# Antibody mutations at the surface of a PRC-barrel protein

The antibody covered a surface of a PRC-barrel domain-containing protein made up of a proline-rich loop, several strands with their adjoining loops, and a short helix. Hydrophobic side chains lay among charged ones, with exposed backbone available for hydrogen bonds.

Target sequence: MPIGVSVSSPPHPGFGTRVRDRRDGRIGTIAGQLVEHDSESGRLLRRRVFVRPLGGGLEWEAGPKDLEAA

Starting antibody Fv: VH: QVQLQQSGPRLVRPSQTLSLTCAISGDSDSKSLYSLSWIRQSPSRGLEWLGRTYPHDTGGNKYAVSVESRITVNPDTSRNQFTLQLNSVTPEDTALYYCARMDVFAEPGDEVFYWGQGTLVTVSS VL: QSALTQPASVSGSPGQSITISCTGTSSDVRNLGFVHWYQQHPDKAPKVLLYEDSFRSSGVSSRFSGSKSGNTASLTISGLQAEDQADYHCQSYDRDLIWVFGGGTKLTVL

The two are predicted to dock like this:
Amino acid sequence: MPIGVSVSSPPHPGFGTRVRDRRDGRIGTIAGQLVEHDSESGRLLRRRVFVRPLGGGLEWEAGPKDLEAA
Amino acid sequence: QVQLQQSGPRLVRPSQTLSLTCAISGDSDSKSLYSLSWIRQSPSRGLEWLGRTYPHDTGGNKYAVSVESRITVNPDTSRNQFTLQLNSVTPEDTALYYCARMDVFAEPGDEVFYWGQGTLVTVSS
Amino acid sequence: QSALTQPASVSGSPGQSITISCTGTSSDVRNLGFVHWYQQHPDKAPKVLLYEDSFRSSGVSSRFSGSKSGNTASLTISGLQAEDQADYHCQSYDRDLIWVFGGGTKLTVL
Repeated sequence: MPIGVSVSSPPHPGFGTRVRDRRDGRIGTIAGQLVEHDSESGRLLRRRVFVRPLGGGLEWEAGPKDLEAA
Repeated sequence: QVQLQQSGPRLVRPSQTLSLTCAISGDSDSKSLYSLSWIRQSPSRGLEWLGRTYPHDTGGNKYAVSVESRITVNPDTSRNQFTLQLNSVTPEDTALYYCARMDVFAEPGDEVFYWGQGTLVTVSS
Repeated sequence: QSALTQPASVSGSPGQSITISCTGTSSDVRNLGFVHWYQQHPDKAPKVLLYEDSFRSSGVSSRFSGSKSGNTASLTISGLQAEDQADYHCQSYDRDLIWVFGGGTKLTVL
């Protein structure tokens, strides 16, 4: 954890909905997120979205802009 | 920039169906991910969320328990709009109705929420 | 029986700072997720001020700030101005991602 970064895992508003990863075409469902923000200012730094494969298996991480409607 | 424009009647008689339409314009990403909600506001109840659809996955549709038996929210992606239908209305359904969009995958600095202009609906004989 | 409790009204003078609280009061919202804050002037739709506890929406003055501790979120407005007179709503989610709103707070600037 870098100094000055706070991390939270609030519910993802699209949890359980089907998405495609634009980078390679994988399809899965939104399984969660981690949200990173600056500890001092509270400014949002990035979101890390986790996607579950339709057939099961290990979840993978994507950025918000990597994902699209399936 | 995304904009929401509402249309529908201002007066509905008791026992009839209230139907409202919300048109979405200004979206440059045809595959963007968002939810679409209807919210109403009255002096006695304040802001009240009624229901939600995900146009990309309508299996995620959800409705408030208080109206669940009477409400349907339908996306129409071919016309970039969605509708509210509320059956069997009573004077208690008189309220200012809003549609709203919430972008599911907003990056830092992106706008996340968009609200329609509001439609005041009176349910009266 | 609002799931989120806000004070009904708050007042302040120009230049002062004020804080509006939003507390989860039901079992479904006792562990608040993200909290969003809306400003609503008369006859206008609500406008998002802050989203996800503390992030300012585009164009919102840095006089508006947000925080959350335990099951209470707070909106702070510093350097009060006449145009800040409005209704303020907090909004969060229950565990089924149903939207829940606070009862609203009327801010009067004297």

Nothing was measured in a laboratory: all structures and outcomes were computed predictions. Numbering runs sequentially along each chain shown. Antibody residues carry VH or VL, and residues without a prefix belong to the target.

## 1. VH H56->Q

VH H56->Q was expected to leave binding as it was. The histidine in CDR-H2 had rested against T17 and A69, whereas glutamine found no lasting partner. Nearby, a hydrogen bond to the R18 backbone passed from VH D57 to VH T58, and VH L33 reached T17, so local adjustment may have absorbed the loss. The starting design remained the current lead.

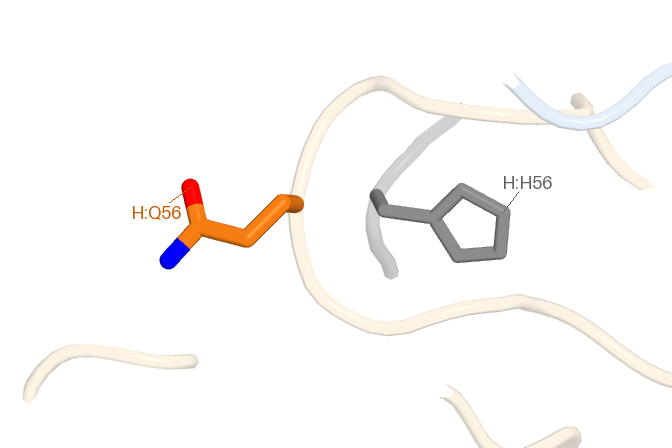
VH H56->Q, with the old binder laid onto the new pose, the old side chain gray and the new orange; target residues, blue in other close-ups, are too distant to be drawn. Throughout, dashed lines are the polar contacts of just the one model drawn; only those that persist from model to model count as bonds in the text.

## 2. VH F105->L

Upon VH F105->L, the complex was predicted to form far more readily. The phenylalanine in CDR-H3 had touched H12, V19, I30, V49, P64 and L67. Leucine kept only L67, but neighbouring VH V104 now settled against P13 and G14. A rigid ring may have kept the loop from seating well, despite its broad reach. This variant became the current lead.

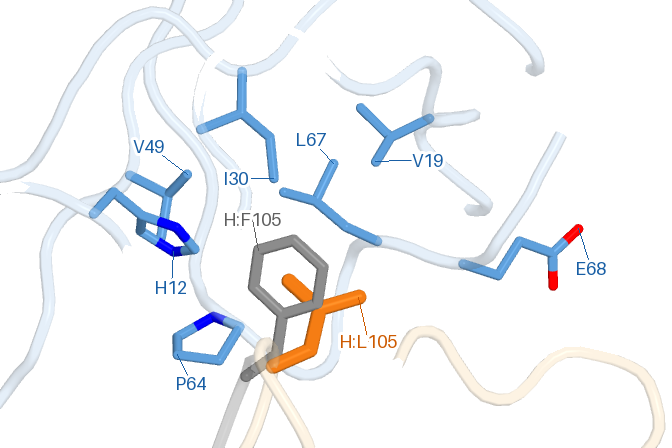
VH F105->L with target H12, V19, I30, V49, P64 and L67.

## 3. VH E107->A and VL G33->R

The takeaway for VH E107->A with VL G33->R was that predicted binding deteriorated. Alanine retained the glutamate's packing against the helix at P64 and K65. In CDR-L1, glycine had grazed P10 and P11, while arginine engaged nothing consistently. VH D57 also lost its bond to the R18 backbone. Neither mutation could be blamed alone, and neither was kept.

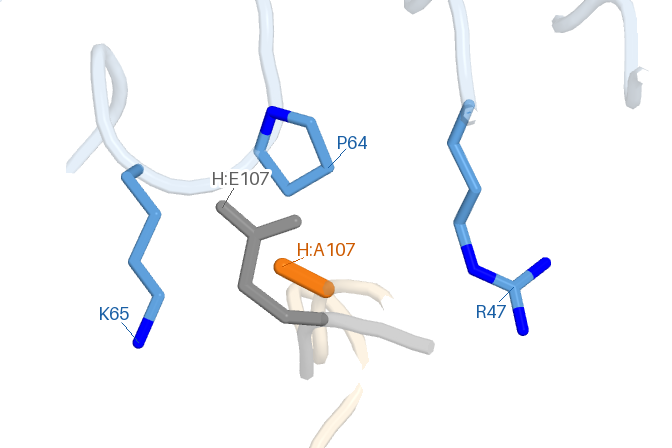
VH E107->A with target R47, P64 and K65.

## 4. VL F55->M

With VL F55->M present, the antibody's modelled grip held. Methionine lay against L44 just as the CDR-L2 phenylalanine had, suggesting that this contact did not require a ring. The current lead was unchanged.

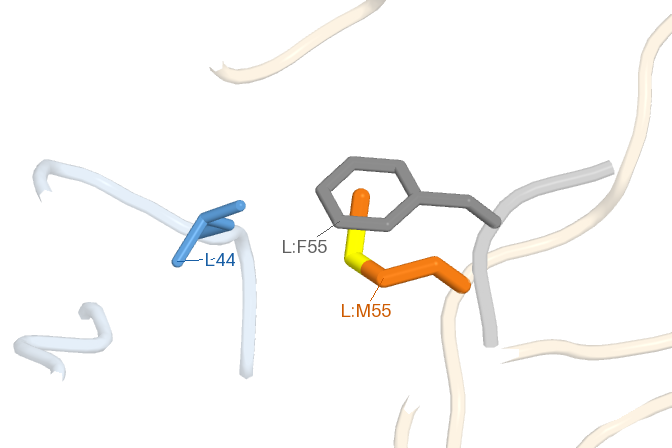
VL F55->M with target L44.

## 5. VH D110->Q, VL G33->W and VL F55->V

Together, VH D110->Q, VL G33->W and VL F55->V were expected to make little difference to binding. Neither aspartate nor glutamine at VH 110 had a stable partner. Tryptophan leaned on P11, valine preserved the L44 contact, and VL S54 gained a hydrogen bond to the G42 backbone. The added contacts brought no net benefit, and the mutations were dropped.

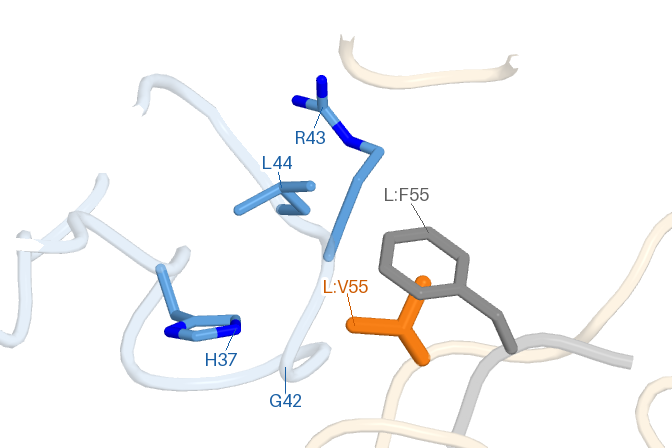
VL F55->V with target H37, G42, R43 and L44.

## 6. VH M102->E and VL F55->Q

Upon VH M102->E and VL F55->Q, the complex was predicted to form more readily. Glutamate sat against P13 as methionine had. Glutamine kept the packing on L44 and added hydrogen bonds to the backbone of G42 and L44. An amide can satisfy exposed loop backbone as a phenyl ring cannot, which offered a plausible explanation, although the mutations were not separated. Both entered the current lead.

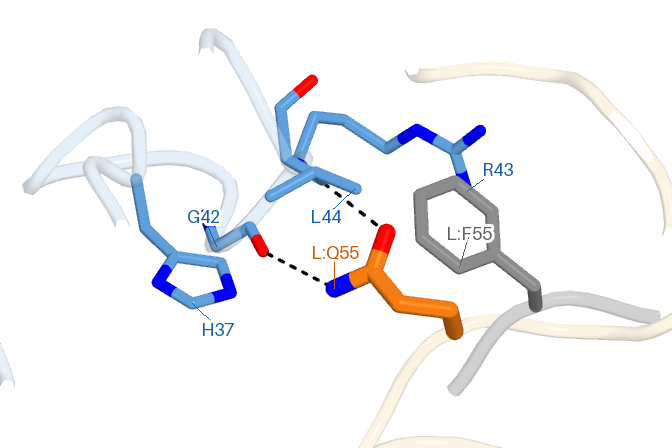
VL F55->Q with target H37, G42, R43 and L44.

## 7. VH L105->Y

For VH L105->Y, the takeaway was a sharp deterioration in predicted binding. Tyrosine added I30 to leucine's contacts with P64 and L67, but VH Y54 left G14 and VH D57 lost its bond to the R18 backbone. A ring again seemed to fit poorly here, perhaps disturbing CDR-H2 as well. Leucine stayed.

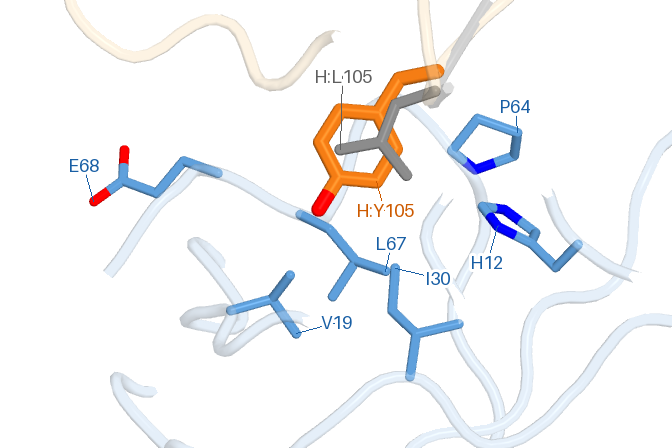
VH L105->Y with target H12, V19, I30, P64, L67 and E68.

## 8. VH V104->H and VH P108->M

With VH V104->H and VH P108->M in place, the computed hold on the target was about the same. Histidine kept valine's backbone hydrogen bond to H12 and its packing on P13 and G14, while methionine extended proline's L44 contact to L45. VH D110 gained a salt bridge with K65, but VH Y54 lost contacts with P13 and G14. Gains and losses may have cancelled, and the current lead stood.

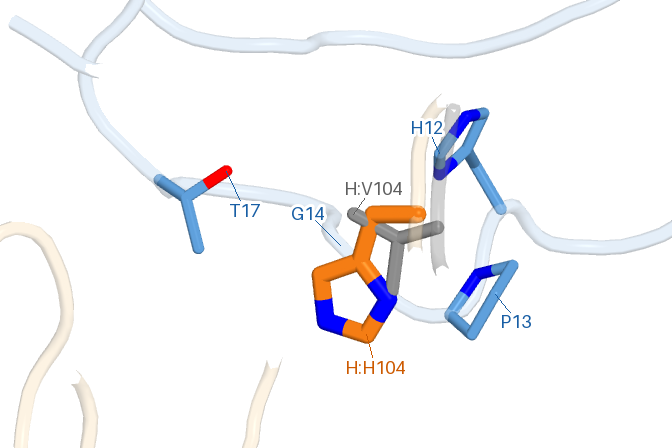
VH V104->H with target H12, P13, G14 and T17.

## 9. VH V104->L, VH E107->L and VL F34->W

The combination of VH V104->L, VH E107->L and VL F34->W was expected to improve binding. VH L104 preserved the backbone bond to H12. VH L107 still lay against P64 and K65, though without glutamate's bond to the K65 backbone. In CDR-L1, tryptophan kept P10 and exchanged V35 for P13 and Q33.

Proline rings pair well with aromatic faces and aliphatic side chains, so better nonpolar packing may have helped, but no single mutation could be credited. All three joined the current lead.

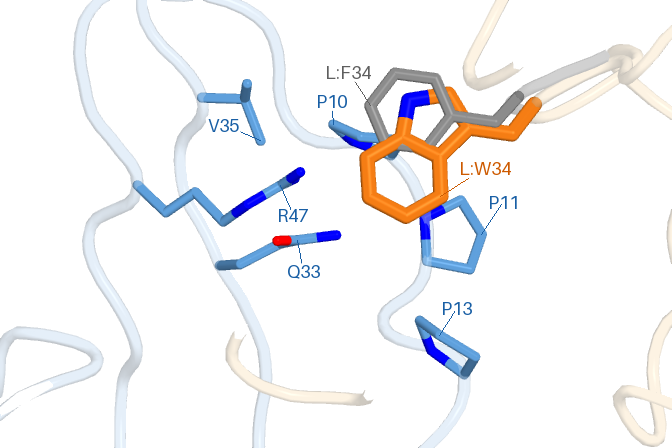
VL F34->W with target P10, P11, P13, Q33, V35 and R47.

## 10. VH K31->R, VH L105->W and VH P108->F

Upon VH K31->R, VH L105->W and VH P108->F, the complex was predicted to form far less readily. Arginine in CDR-H1 lost lysine's salt bridge with E68. Tryptophan left L67 and spread across H12, I30, Q33 and V49. Phenylalanine stayed on L44, but VL Q55 lost its bonds to that loop. Earlier rings at VH 105 made tryptophan the main suspect, without proving the case. The variant was set aside.

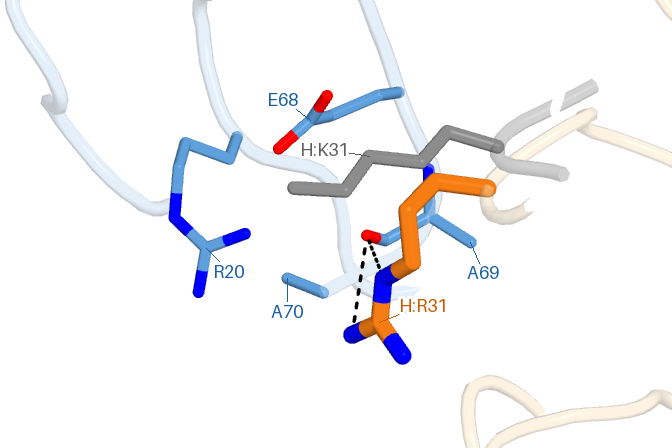
VH K31->R with target R20, E68, A69 and A70.

## 11. VH K31->R and VH D57->Y

The takeaway for VH K31->R with VH D57->Y was that predicted binding held steady. Arginine again lost the E68 salt bridge while staying against E68 and A69. Tyrosine gave up aspartate's contacts with T17 and R18, possibly offset by a salt bridge from VH D29 to R22 and by VL L97 meeting F15. Arginine thus looked an unlikely sole cause of the previous variant's decline. Neither mutation was kept.

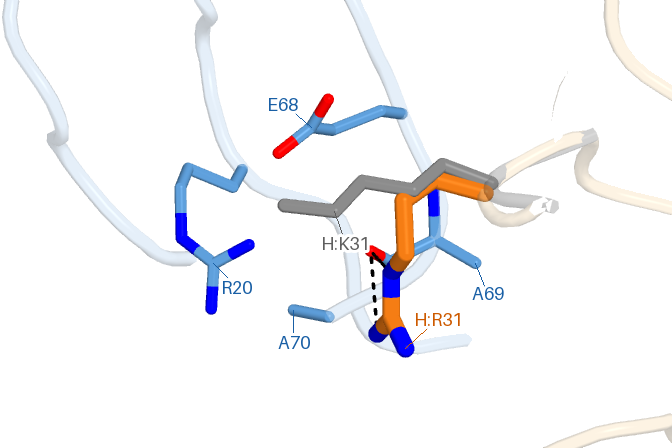
VH K31->R beside target R20, E68, A69 and A70.

## 12. VH L105->H, VH V112->W and VL Y93->F

With VH L105->H, VH V112->W and VL Y93->F present, the modelled grip loosened. Histidine kept P64 but lost L67, and VH L104 lost its backbone bond to H12. VH V112 and VL Y93 had only brushed R47 and P13, respectively, and their replacements made no persistent contact. The result was consistent with rings being unfavorable at VH 105, though it did not isolate that effect. The current lead remained.

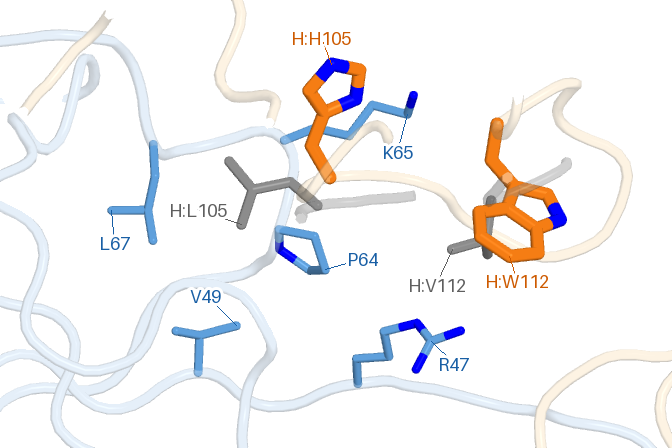
VH L105->H and VH V112->W with target R47, V49, P64, K65 and L67.

## 13. VH L33->E, VL E52->Y and VL L97->V

VH L33->E, VL E52->Y and VL L97->V were together expected to weaken binding greatly. Previously, VH L33 had covered V19 and A69, VL E52 had paired with R47, and VL L97 had touched P13. The variant could not be placed reliably on the target, so its contacts were unknown. Putting charge on a nonpolar patch and removing a salt bridge were both possible costs. The mutations were discarded.

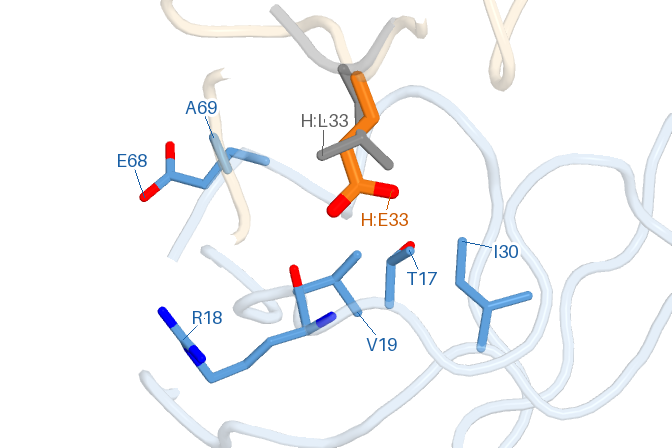
VH L33->E, with the variant laid onto the earlier design's pose, near target T17, R18, V19, I30, E68 and A69.

## 14. VH K31->W and VL L97->H

Upon VH K31->W and VL L97->H, the complex was predicted to form much less readily. Tryptophan lost lysine's salt bridge with E68 and backbone bond with A69, and VH H56 let go of T17. Histidine in CDR-L3 added P11 and H12 to leucine's P13 contact. The VH losses seemed the likelier cause, but histidine may have contributed. Neither was carried forward.

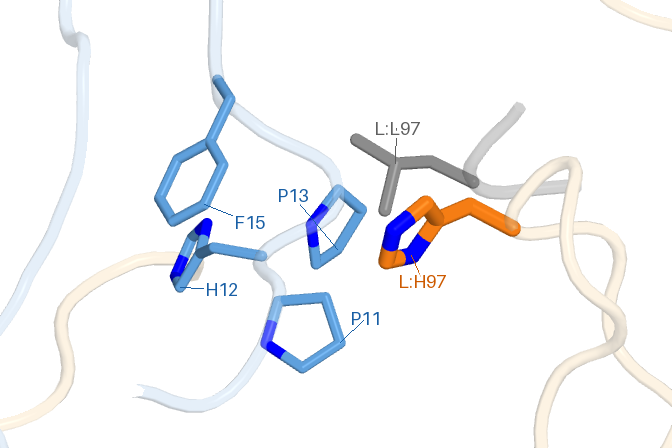
VL L97->H with target P11, H12, P13 and F15.

## 15. VH D29->A, VH L105->R and VH L107->I

For VH D29->A, VH L105->R and VH L107->I, the takeaway was little change in predicted binding. Alanine removed a marginal R22 contact, and isoleucine maintained the packing on P64 and K65. Arginine traded leucine's contacts for packing on K65 and hydrogen bonds to the K65 and L67 backbone, despite the positive charges of R22 and K65. VH D110 paired with K65, while VH K31 lost its bond to A69. Flexibility may have let arginine fit where rings fared poorly. The current lead was retained.

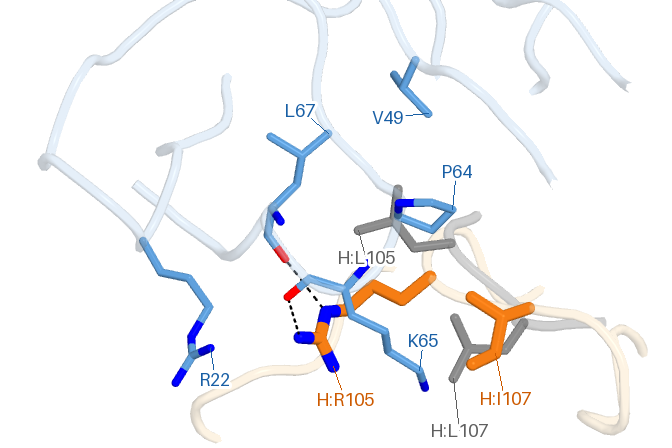
VH L105->R and VH L107->I with target R22, V49, P64, K65 and L67.

## 16. VL Q55->A

With VL Q55->A present, the predicted hold stayed about the same. Alanine bonded to G42 through its own backbone, and the bond to L44 disappeared, while VL E52 gained contact with H37. The glutamine side chain therefore seemed dispensable here, which cautioned against crediting its hydrogen bonds for variant 6. Alanine was not adopted.

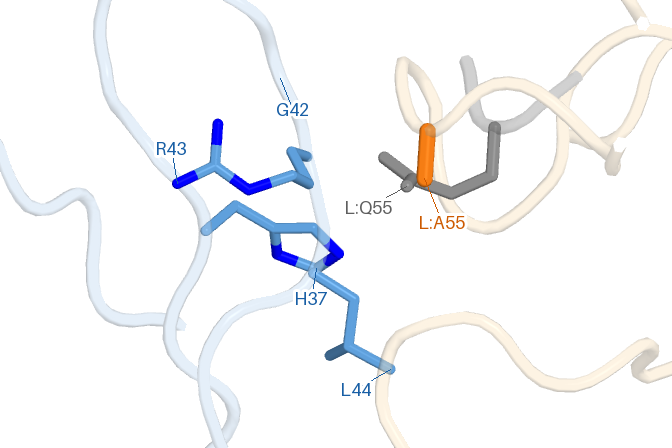
VL Q55->A with target H37, G42, R43 and L44.

## What the predictions favor

Variant 9 ranked best overall, with predicted binding far above that of the start and a confidently modelled interface. It carried VH M102->E, VH V104->L, VH F105->L, VH E107->L, VL F34->W and VL F55->Q.

Final sequence: VH: QVQLQQSGPRLVRPSQTLSLTCAISGDSDSKSLYSLSWIRQSPSRGLEWLGRTYPHDTGGNKYAVSVESRITVNPDTSRNQFTLQLNSVTPEDTALYYCAREDLLALPGDEVFYWGQGTLVTVSS VL: QSALTQPASVSGSPGQSITISCTGTSSDVRNLGWVHWYQQHPDKAPKVLLYEDSQRSSGVSSRFSGSKSGNTASLTISGLQAEDQADYHCQSYDRDLIWVFGGGTKLTVL

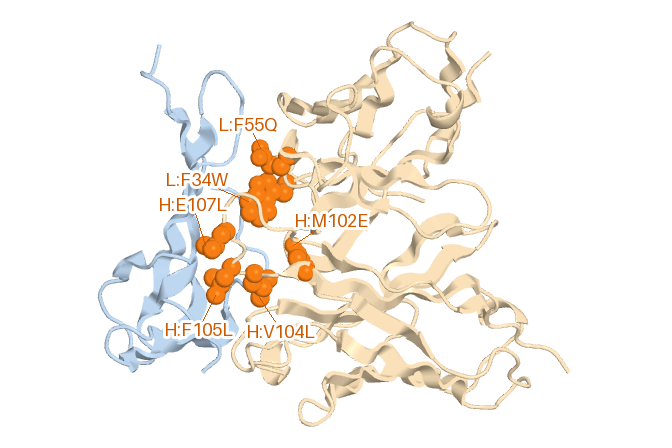
The whole final complex, with the target pale blue, the binder pale orange and side chains that differ from the start as orange spheres.

The clearest predicted preference is for leucine at VH 105, against P64 and L67, although arginine was tolerated in one combination. Around it, the favored design anchors CDR-H3 through backbone bonds from VH 104 to H12 and VH 106 to R47, with an aliphatic side chain at VH 107 on the helix. VH E102, VH L104, VL W34 and VL L97 cover the proline-rich loop.

On evidence from combined mutations only, the predictions also favor a long, positively charged side chain at VH 31 beside E68, a hydrophobic one at VH 33 on V19 and A69, and an acidic one at VL 52 facing R47. VL 55, VH 56 and VH 57 appear more permissive. The predictions argue against stripping the VH 31, VH 33 and VL 52 contacts and, most consistently, against an aromatic ring at VH 105, however much of the target it touches.